Replacements in a nanobody against a Lactococcus bacteriocin immunity protein

The target is a bacteriocin immunity protein from Lactococcus, possibly a single domain of it: MDDKSKELYNMLDSAYNDPEIKGEKELTDLILSAADKLEKECDYVAVISDLSRGISKYYMSHKILPEKMGNIYDYIKPDVAHHQLDSKLLRDQAVASGLMASSYIF

The starting nanobody, numbered sequentially along its chain, is: QVQLQESGGGLVQAGGSLRLSCAASGSPLEIYFAGWYRQAPGKQREFVAISDDEDADYAGSVKGRFTISRDNAKNTVYLQMNSLEPEDTAVYYCNVNDFSTHYWGQGTQVTVSA

Predicted structure:
Amino acid sequence: MDDKSKELYNMLDSAYNDPEIKGEKELTDLILSAADKLEKECDYVAVISDLSRGISKYYMSHKILPEKMGNIYDYIKPDVAHHQLDSKLLRDQAVASGLMASSYIF
Amino acid sequence: QVQLQESGGGLVQAGGSLRLSCAASGSPLEIYFAGWYRQAPGKQREFVAISDDEDADYAGSVKGRFTISRDNAKNTVYLQMNSLEPEDTAVYYCNVNDFSTHYWGQGTQVTVSA
């Protein structure tokens, strides 16, 4: 498990054991699902995208969010947003450099 | 800092429709939750609708009649209000938030006559 996944896993474990969260089945189900996927080395971007969606839905229906769930959301949201930009930037750089059109020159 | 300006309120007969607008400045709406609250005279402010970029949720009393939407290019959130009833009479407030910080508009009056 890489460093980002390890840090997120530790945040999920801390939230799972928080008294404010422990009685909220909807939140504990989100935590366990994300932790299981991280442990099975599922794609990190897919894990954080699903987790971010679940946290947002919880907030919109309950109008509140426990502090540790907010901290998790703040941790993962930039990486959810950056995935789409990073993929586009890499394709744009490859096209601009011509590298993809001249593959196997050496 | 987000600044909010509501518009579209007014007087309408029961059964009619209105569309409220909330134009945001200072930050892109797409990074926030945006919603509508209302306050009738002598009552506490109550939730009406909330959205993010993908989904929305509504108070039970307005579900099926009101629709929240957004146009990120115009940095604006809307509330389409159909089948209006006298009980919908209130000052409607736009709210924009990121869990910890809430921004509020000054409100727009909606009056529904019998």

Nothing here was tested in the laboratory, so all structures and all effects on binding are computed predictions.

The first design makes S100R in the nanobody's CDR3, where the serine has no steady contact with the target. The result is a large predicted gain, and this design becomes the parent sequence. R100 forms a hydrogen bond to target N71 and a salt bridge with target D74, while nanobody F99 now also rests against target G70. The long, positively charged side chain probably reaches polar groups on this helix that serine is too short to use.

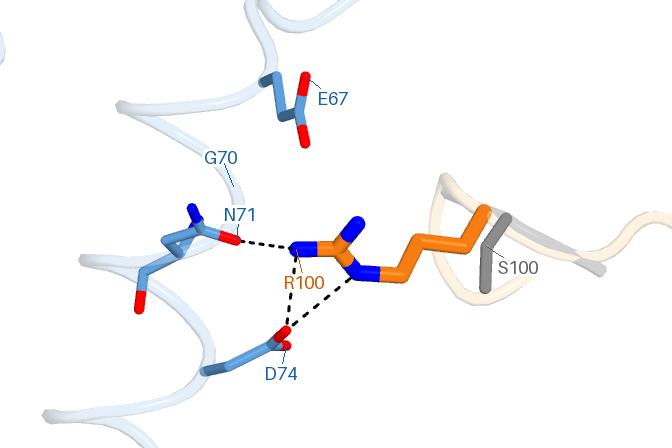
S100R is shown with the old side chain in gray, the new one in orange, and target E67, G70, N71 and D74 in blue. These views use one predicted model apiece and draw its polar contacts as dashes; only those that persist from model to model count as bonds in the text.

D53N removes a negative charge from a CDR2 residue that makes no lasting contact with the target. The design ranks about level with the parent sequence and is not kept. The asparagine finds no partner either, which suggests that this charge matters little.

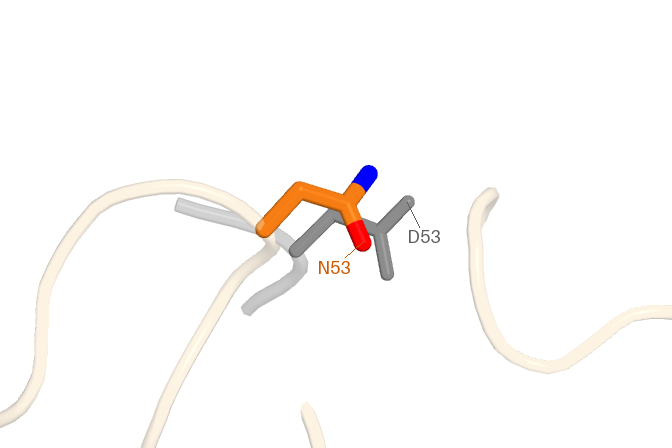
D53N is shown with no target residue near enough to be drawn.

Further along CDR2, D55P replaces an aspartate that only grazes target K57 and M60. It is predicted to destabilize the complex greatly. Proline just brushes M60, and nanobody D52 gains a hydrogen bond to target S56. These small shifts do not explain the loss. Proline may distort the loop, and it removes a negative charge near the target's basic residues.

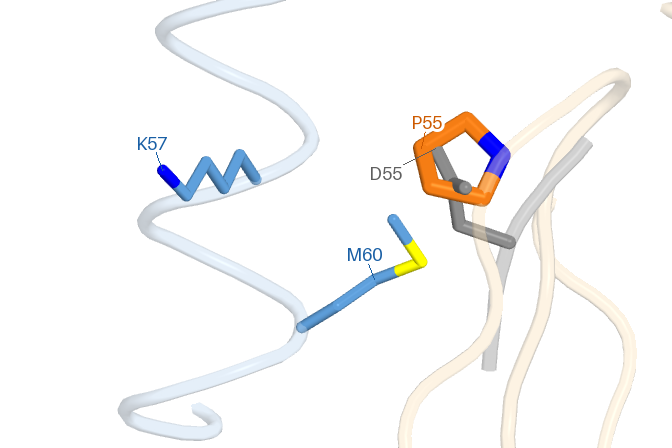
D55P is shown with target K57 and M60.

I50T+S51V changes neighboring CDR2 residues, of which I50 packs against target M60 and S51 hardly reaches it. This design ranks far worse. T50 still meets M60 and V51 stays marginal, while nanobody D55 gains contact with that methionine and nanobody D57 loses it. A smaller, more polar residue at 50 may cover the methionine less well, but the effect of valine cannot be separated.

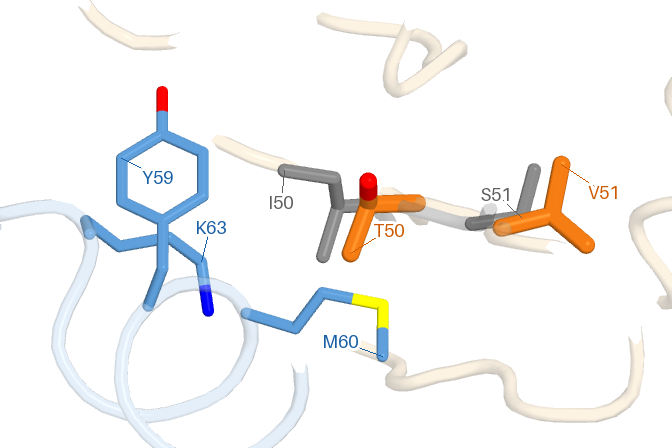
I50T+S51V is shown with target Y59, M60 and K63.

D52V+F99R alters CDR2 and CDR3 together. In the parent sequence, D52 lies against target M60, and F99 sits among target Y59, L65, G70 and Y73. The predicted loss is large, and no reliable binding pose emerges, so new contacts cannot be described. Burying arginine in a largely nonpolar patch could be costly, as could losing an acid near target R53.

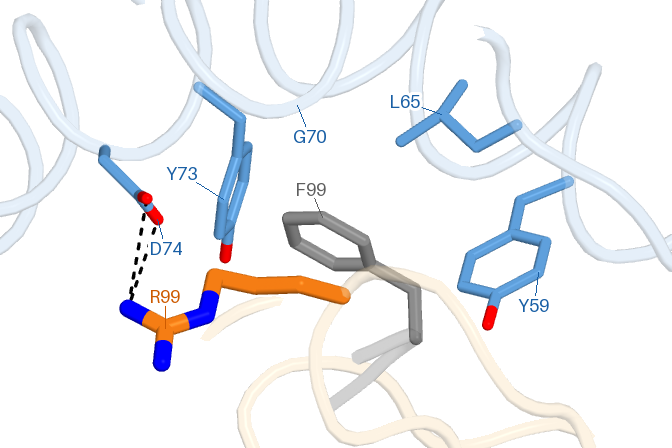
F99R is shown with target Y59, L65, G70, Y73 and D74.

R100E reverses the charge of the nanobody residue that bonds to target N71 and D74. The design ranks worse than the parent sequence. Both interactions disappear, and the glutamate sits close to the like charge of D74. Lost pairing and repulsion are the likely causes, supporting a positive side chain here.

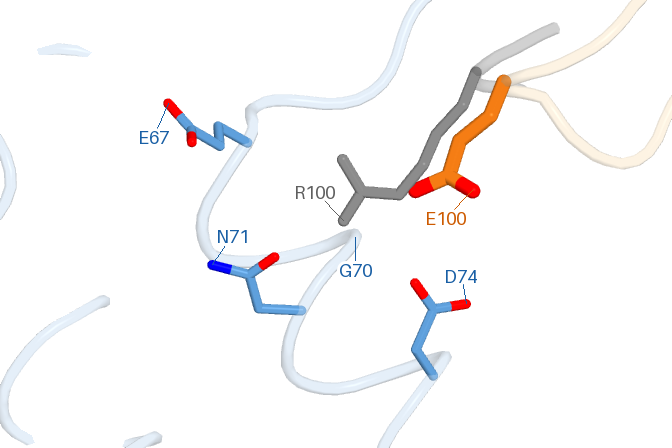
R100E is shown with target E67, G70, N71 and D74.

F33Y+R100Y puts tyrosine in place of both the CDR1 phenylalanine, which packs against target S56, Y59 and M60, and the arginine paired with target N71 and D74. Together they are predicted to destabilize the complex. Y33 keeps the packing, and both it and nanobody D52 gain hydrogen bonds to S56. Y100 hydrogen-bonds to D74, but the salt bridge and the bond to N71 are gone, as is the contact of nanobody F99 with target G70. Neutral bonds may not make up for the charge pair, although F33Y is not judged alone.

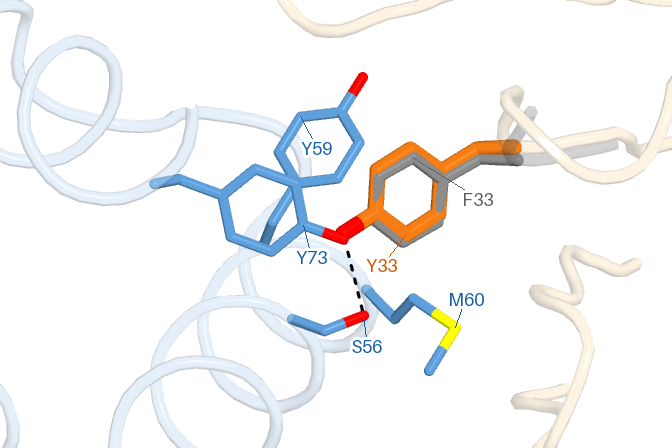
F33Y is shown with target S56, Y59, M60 and Y73.

In CDR2, D57Q replaces an aspartate that touches target M60 and forms a salt bridge with target K63. The ranking is essentially unchanged, and the parent sequence stays. Glutamine keeps the M60 contact without the salt bridge. That charge pair therefore seems to add little, perhaps because water competes for both partners.

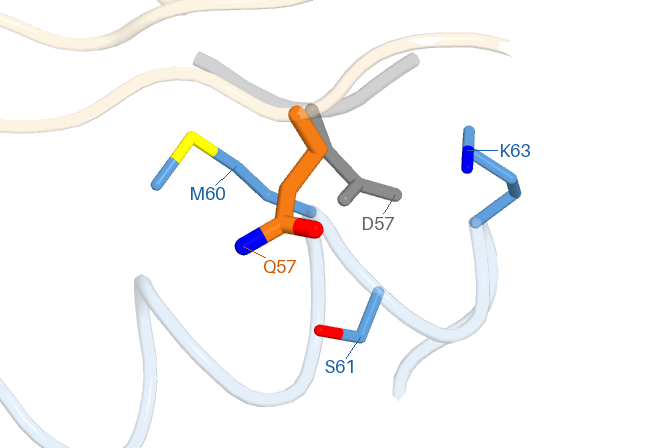
D57Q is shown with target M60, S61 and K63.

F33R puts a charged side chain in place of the nanobody ring that lies on target S56, Y59 and M60. A predicted loss follows. R33 retains M60 and hydrogen-bonds to target Y73. Nanobody P28 and I31 pick up target L85 and A81, respectively, and nanobody D52 bonds to S56. However, nanobody N97 loses its packing and hydrogen bond with Y59, and nanobody D57 leaves M60. The interface appears to shift, with new peripheral contacts failing to repay the loss around Y59.

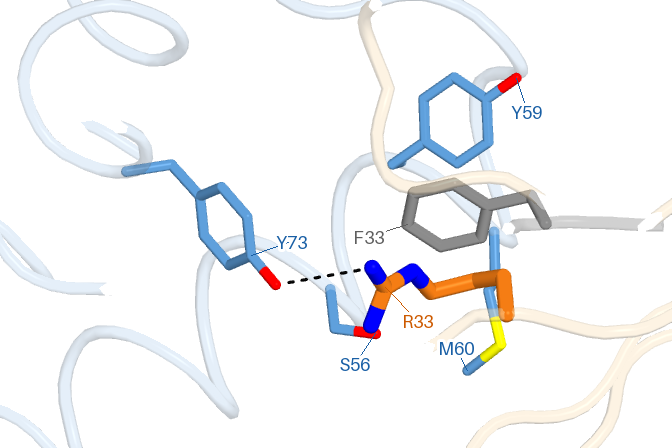
F33R is shown with target S56, Y59, M60 and Y73.

I50E+S51Y replaces the nanobody isoleucine resting on target M60 and the serine that barely reaches it. The pair is predicted to destabilize the complex strongly. E50 forms a salt bridge with target K63 but no longer packs on M60, Y51 only skims the methionine, and nanobody D57 loses contact with it. As with I50T+S51V, poorer nonpolar cover of M60 is a plausible cause, though both designs also enlarge residue 51.

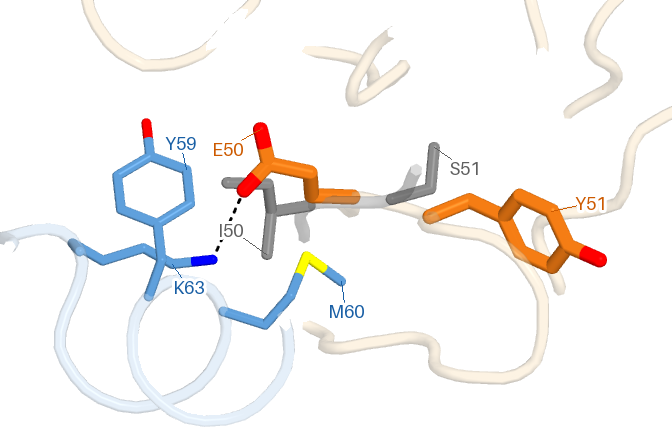
I50E+S51Y is shown with target Y59, M60 and K63.

F33T exchanges the nanobody's aromatic contact with target S56, Y59 and M60 for a small polar residue. It ranks far below the parent sequence, and the model cannot place the nanobody with confidence. Threonine is probably too short to fill the space the ring occupies.

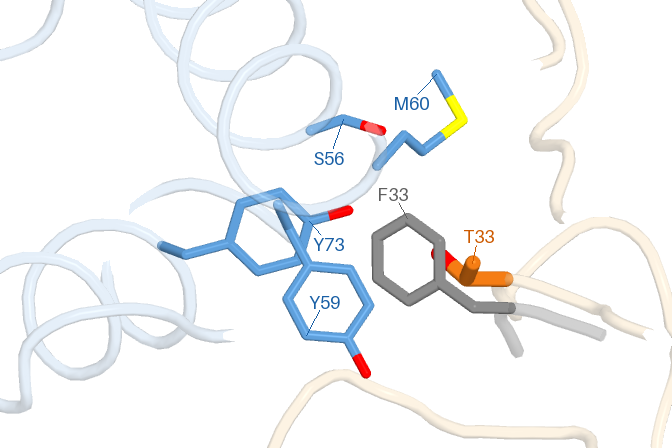
F33T is shown with target S56, Y59, M60 and Y73.

F99L+R100S changes the CDR3 phenylalanine that contacts target Y59, L65, G70 and Y73, and returns the arginine that engages target N71 and D74 to serine. The design ranks worse. Leucine keeps the packing except at G70, while serine again has no steady partner. Given the first design, removing the arginine could account for the loss, so there is little evidence against leucine itself.

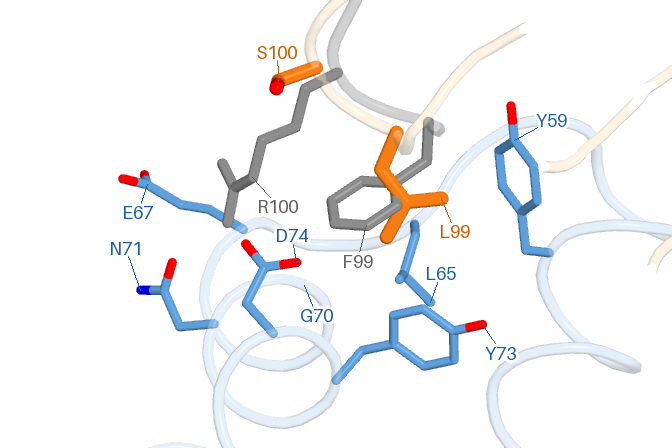
F99L+R100S is shown with target Y59, L65, E67, G70, N71, Y73 and D74.

F33L+S51R replaces the nanobody ring on target S56, Y59 and M60 along with the serine at the fringe of M60. The outcome is a large predicted loss. L33 holds Y59 and M60 but not S56, and R51 scarcely touches M60. Nanobody I31 gains target A81, and R100 adds a salt bridge with target E67 and a hydrogen bond to the backbone of target G70. Meanwhile, nanobody N97 parts from Y59 and nanobody D57 from M60. The resemblance to F33R suggests that the ring helps seat N97, although S51R may contribute.

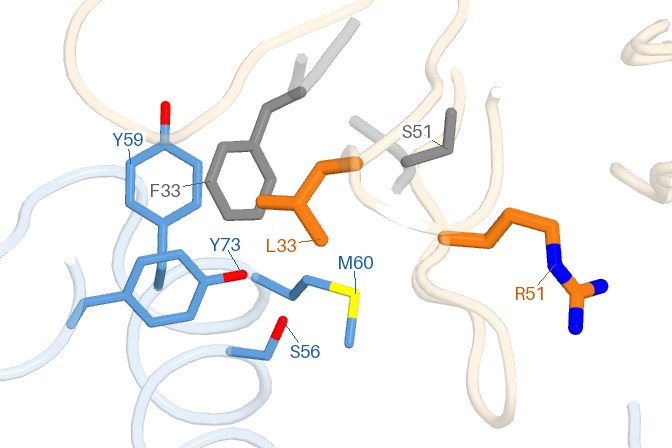
F33L+S51R is shown with target S56, Y59, M60 and Y73.

I31D+D57F combines a CDR1 position that has no steady target contact with the CDR2 aspartate that meets target M60 and K63. It is predicted to stabilize the complex and becomes the parent sequence, with R100 retained. D31 makes no steady contact either. F57 gives up the salt bridge and packs against target K57, M60 and S61. A broad ring on this helix plausibly offers more than the charge pair that D57Q showed to be dispensable, but neither replacement is tried alone, so the gain belongs to the pair.

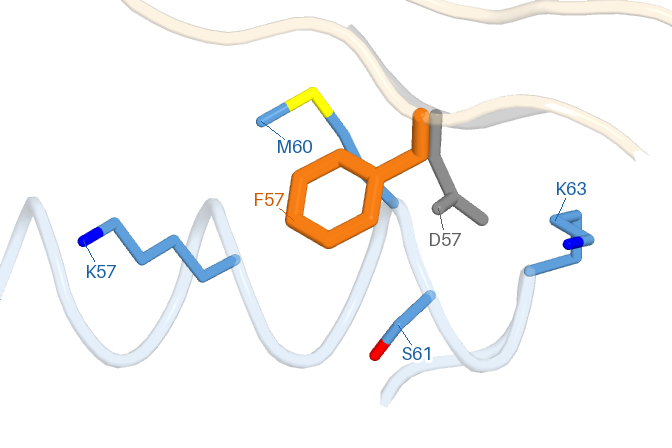
D57F is shown with target K57, M60, S61 and K63.

In the new parent sequence, nanobody F33 touches target Y73 as well as S56, Y59 and M60, and the next design makes F33P. It ranks far worse and yields no dependable pose. Proline cannot supply the ring's reach or flat surface, and it may also disturb the backbone.

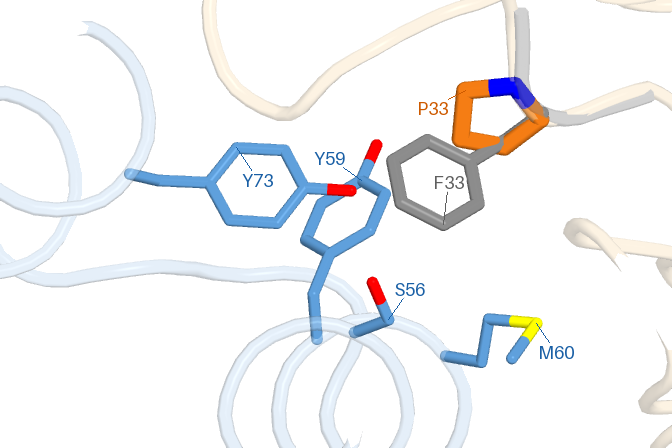
F33P, laid onto the pose of the parent sequence, is shown with target S56, Y59, M60 and Y73.

N97I replaces the CDR3 asparagine that both packs against target Y59 and hydrogen-bonds to it. The predicted loss is large, with the position of the nanobody left uncertain. Isoleucine's side chain cannot make that hydrogen bond, and its branched shape may fit poorly beside the tyrosine.

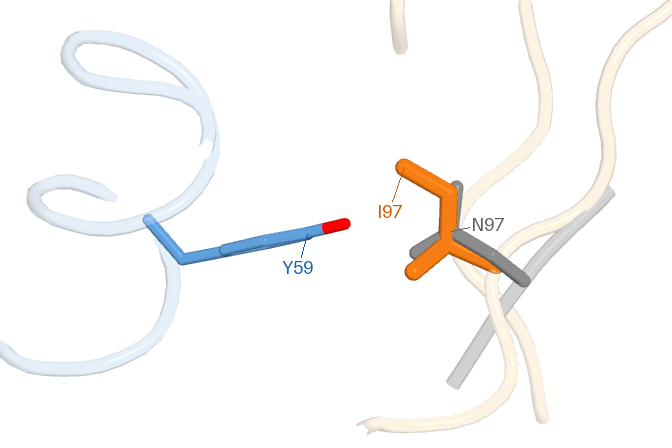
N97I, laid onto the pose of the parent sequence, is shown with target Y59.

F99Q puts a polar amide in place of the nanobody ring among target Y59, L65, G70 and Y73. There is no appreciable predicted change, and the phenylalanine is kept. Q99 still packs against Y59, L65 and Y73 and adds a hydrogen bond to target D74, while nanobody R100 takes over the G70 contact. These gains may offset the missing ring, so position 99 apparently need not be aromatic.

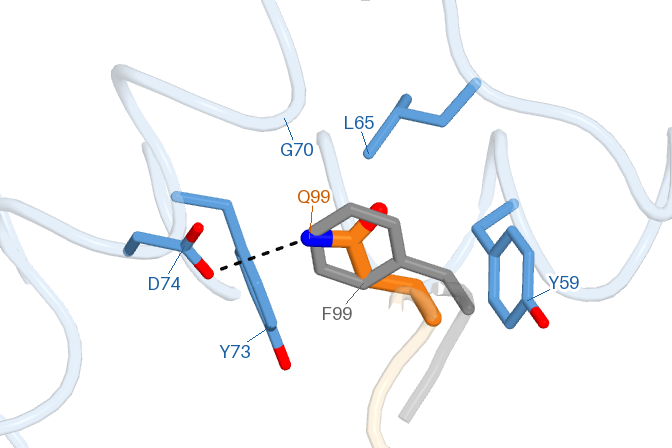
F99Q is shown with target Y59, L65, G70, Y73 and D74.

The best design overall carries I31D+D57F+S100R. It ranks far better than the starting nanobody, and its interface is predicted with confidence. Its sequence is: QVQLQESGGGLVQAGGSLRLSCAASGSPLEDYFAGWYRQAPGKQREFVAISDDEDAFYAGSVKGRFTISRDNAKNTVYLQMNSLEPEDTAVYYCNVNDFRTHYWGQGTQVTVSA

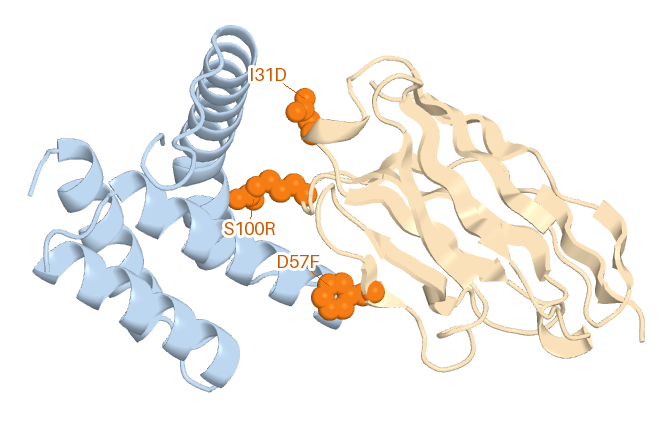
The final complex is shown with the target in pale blue, the nanobody in pale orange, and the side chains that differ from the start as orange spheres.

The predictions favor a binder that covers target Y59 and M60 closely. Nanobody F33 spans both, N97 supplies a hydrogen bond to Y59, and I50 lies on M60. A large ring at 33, a small amide at 97 and a nonpolar side chain at 50 are the best-supported choices, though the evidence for I50 comes only from paired replacements. Phenylalanine at 57, favored together with D31, extends the packing along the same helix. Position 99 accepts phenylalanine or glutamine against target Y59, L65 and Y73.

Around this center, the predictions favor arginine at nanobody position 100, facing target N71 and D74. In the final model, nanobody D52, E54 and D55 pair with target R53, and framework F47 packs against target K63, although these contacts are not cleanly tested. The replacements to avoid are small or charged residues at 33, proline at 55, isoleucine at 97 and an acid at 100. Every design that enlarges S51 also ranks far worse, always alongside another change. A salt bridge to target K63 appears dispensable, and extra contacts at the rim are not predicted to compensate for loosening the hold on Y59 and M60.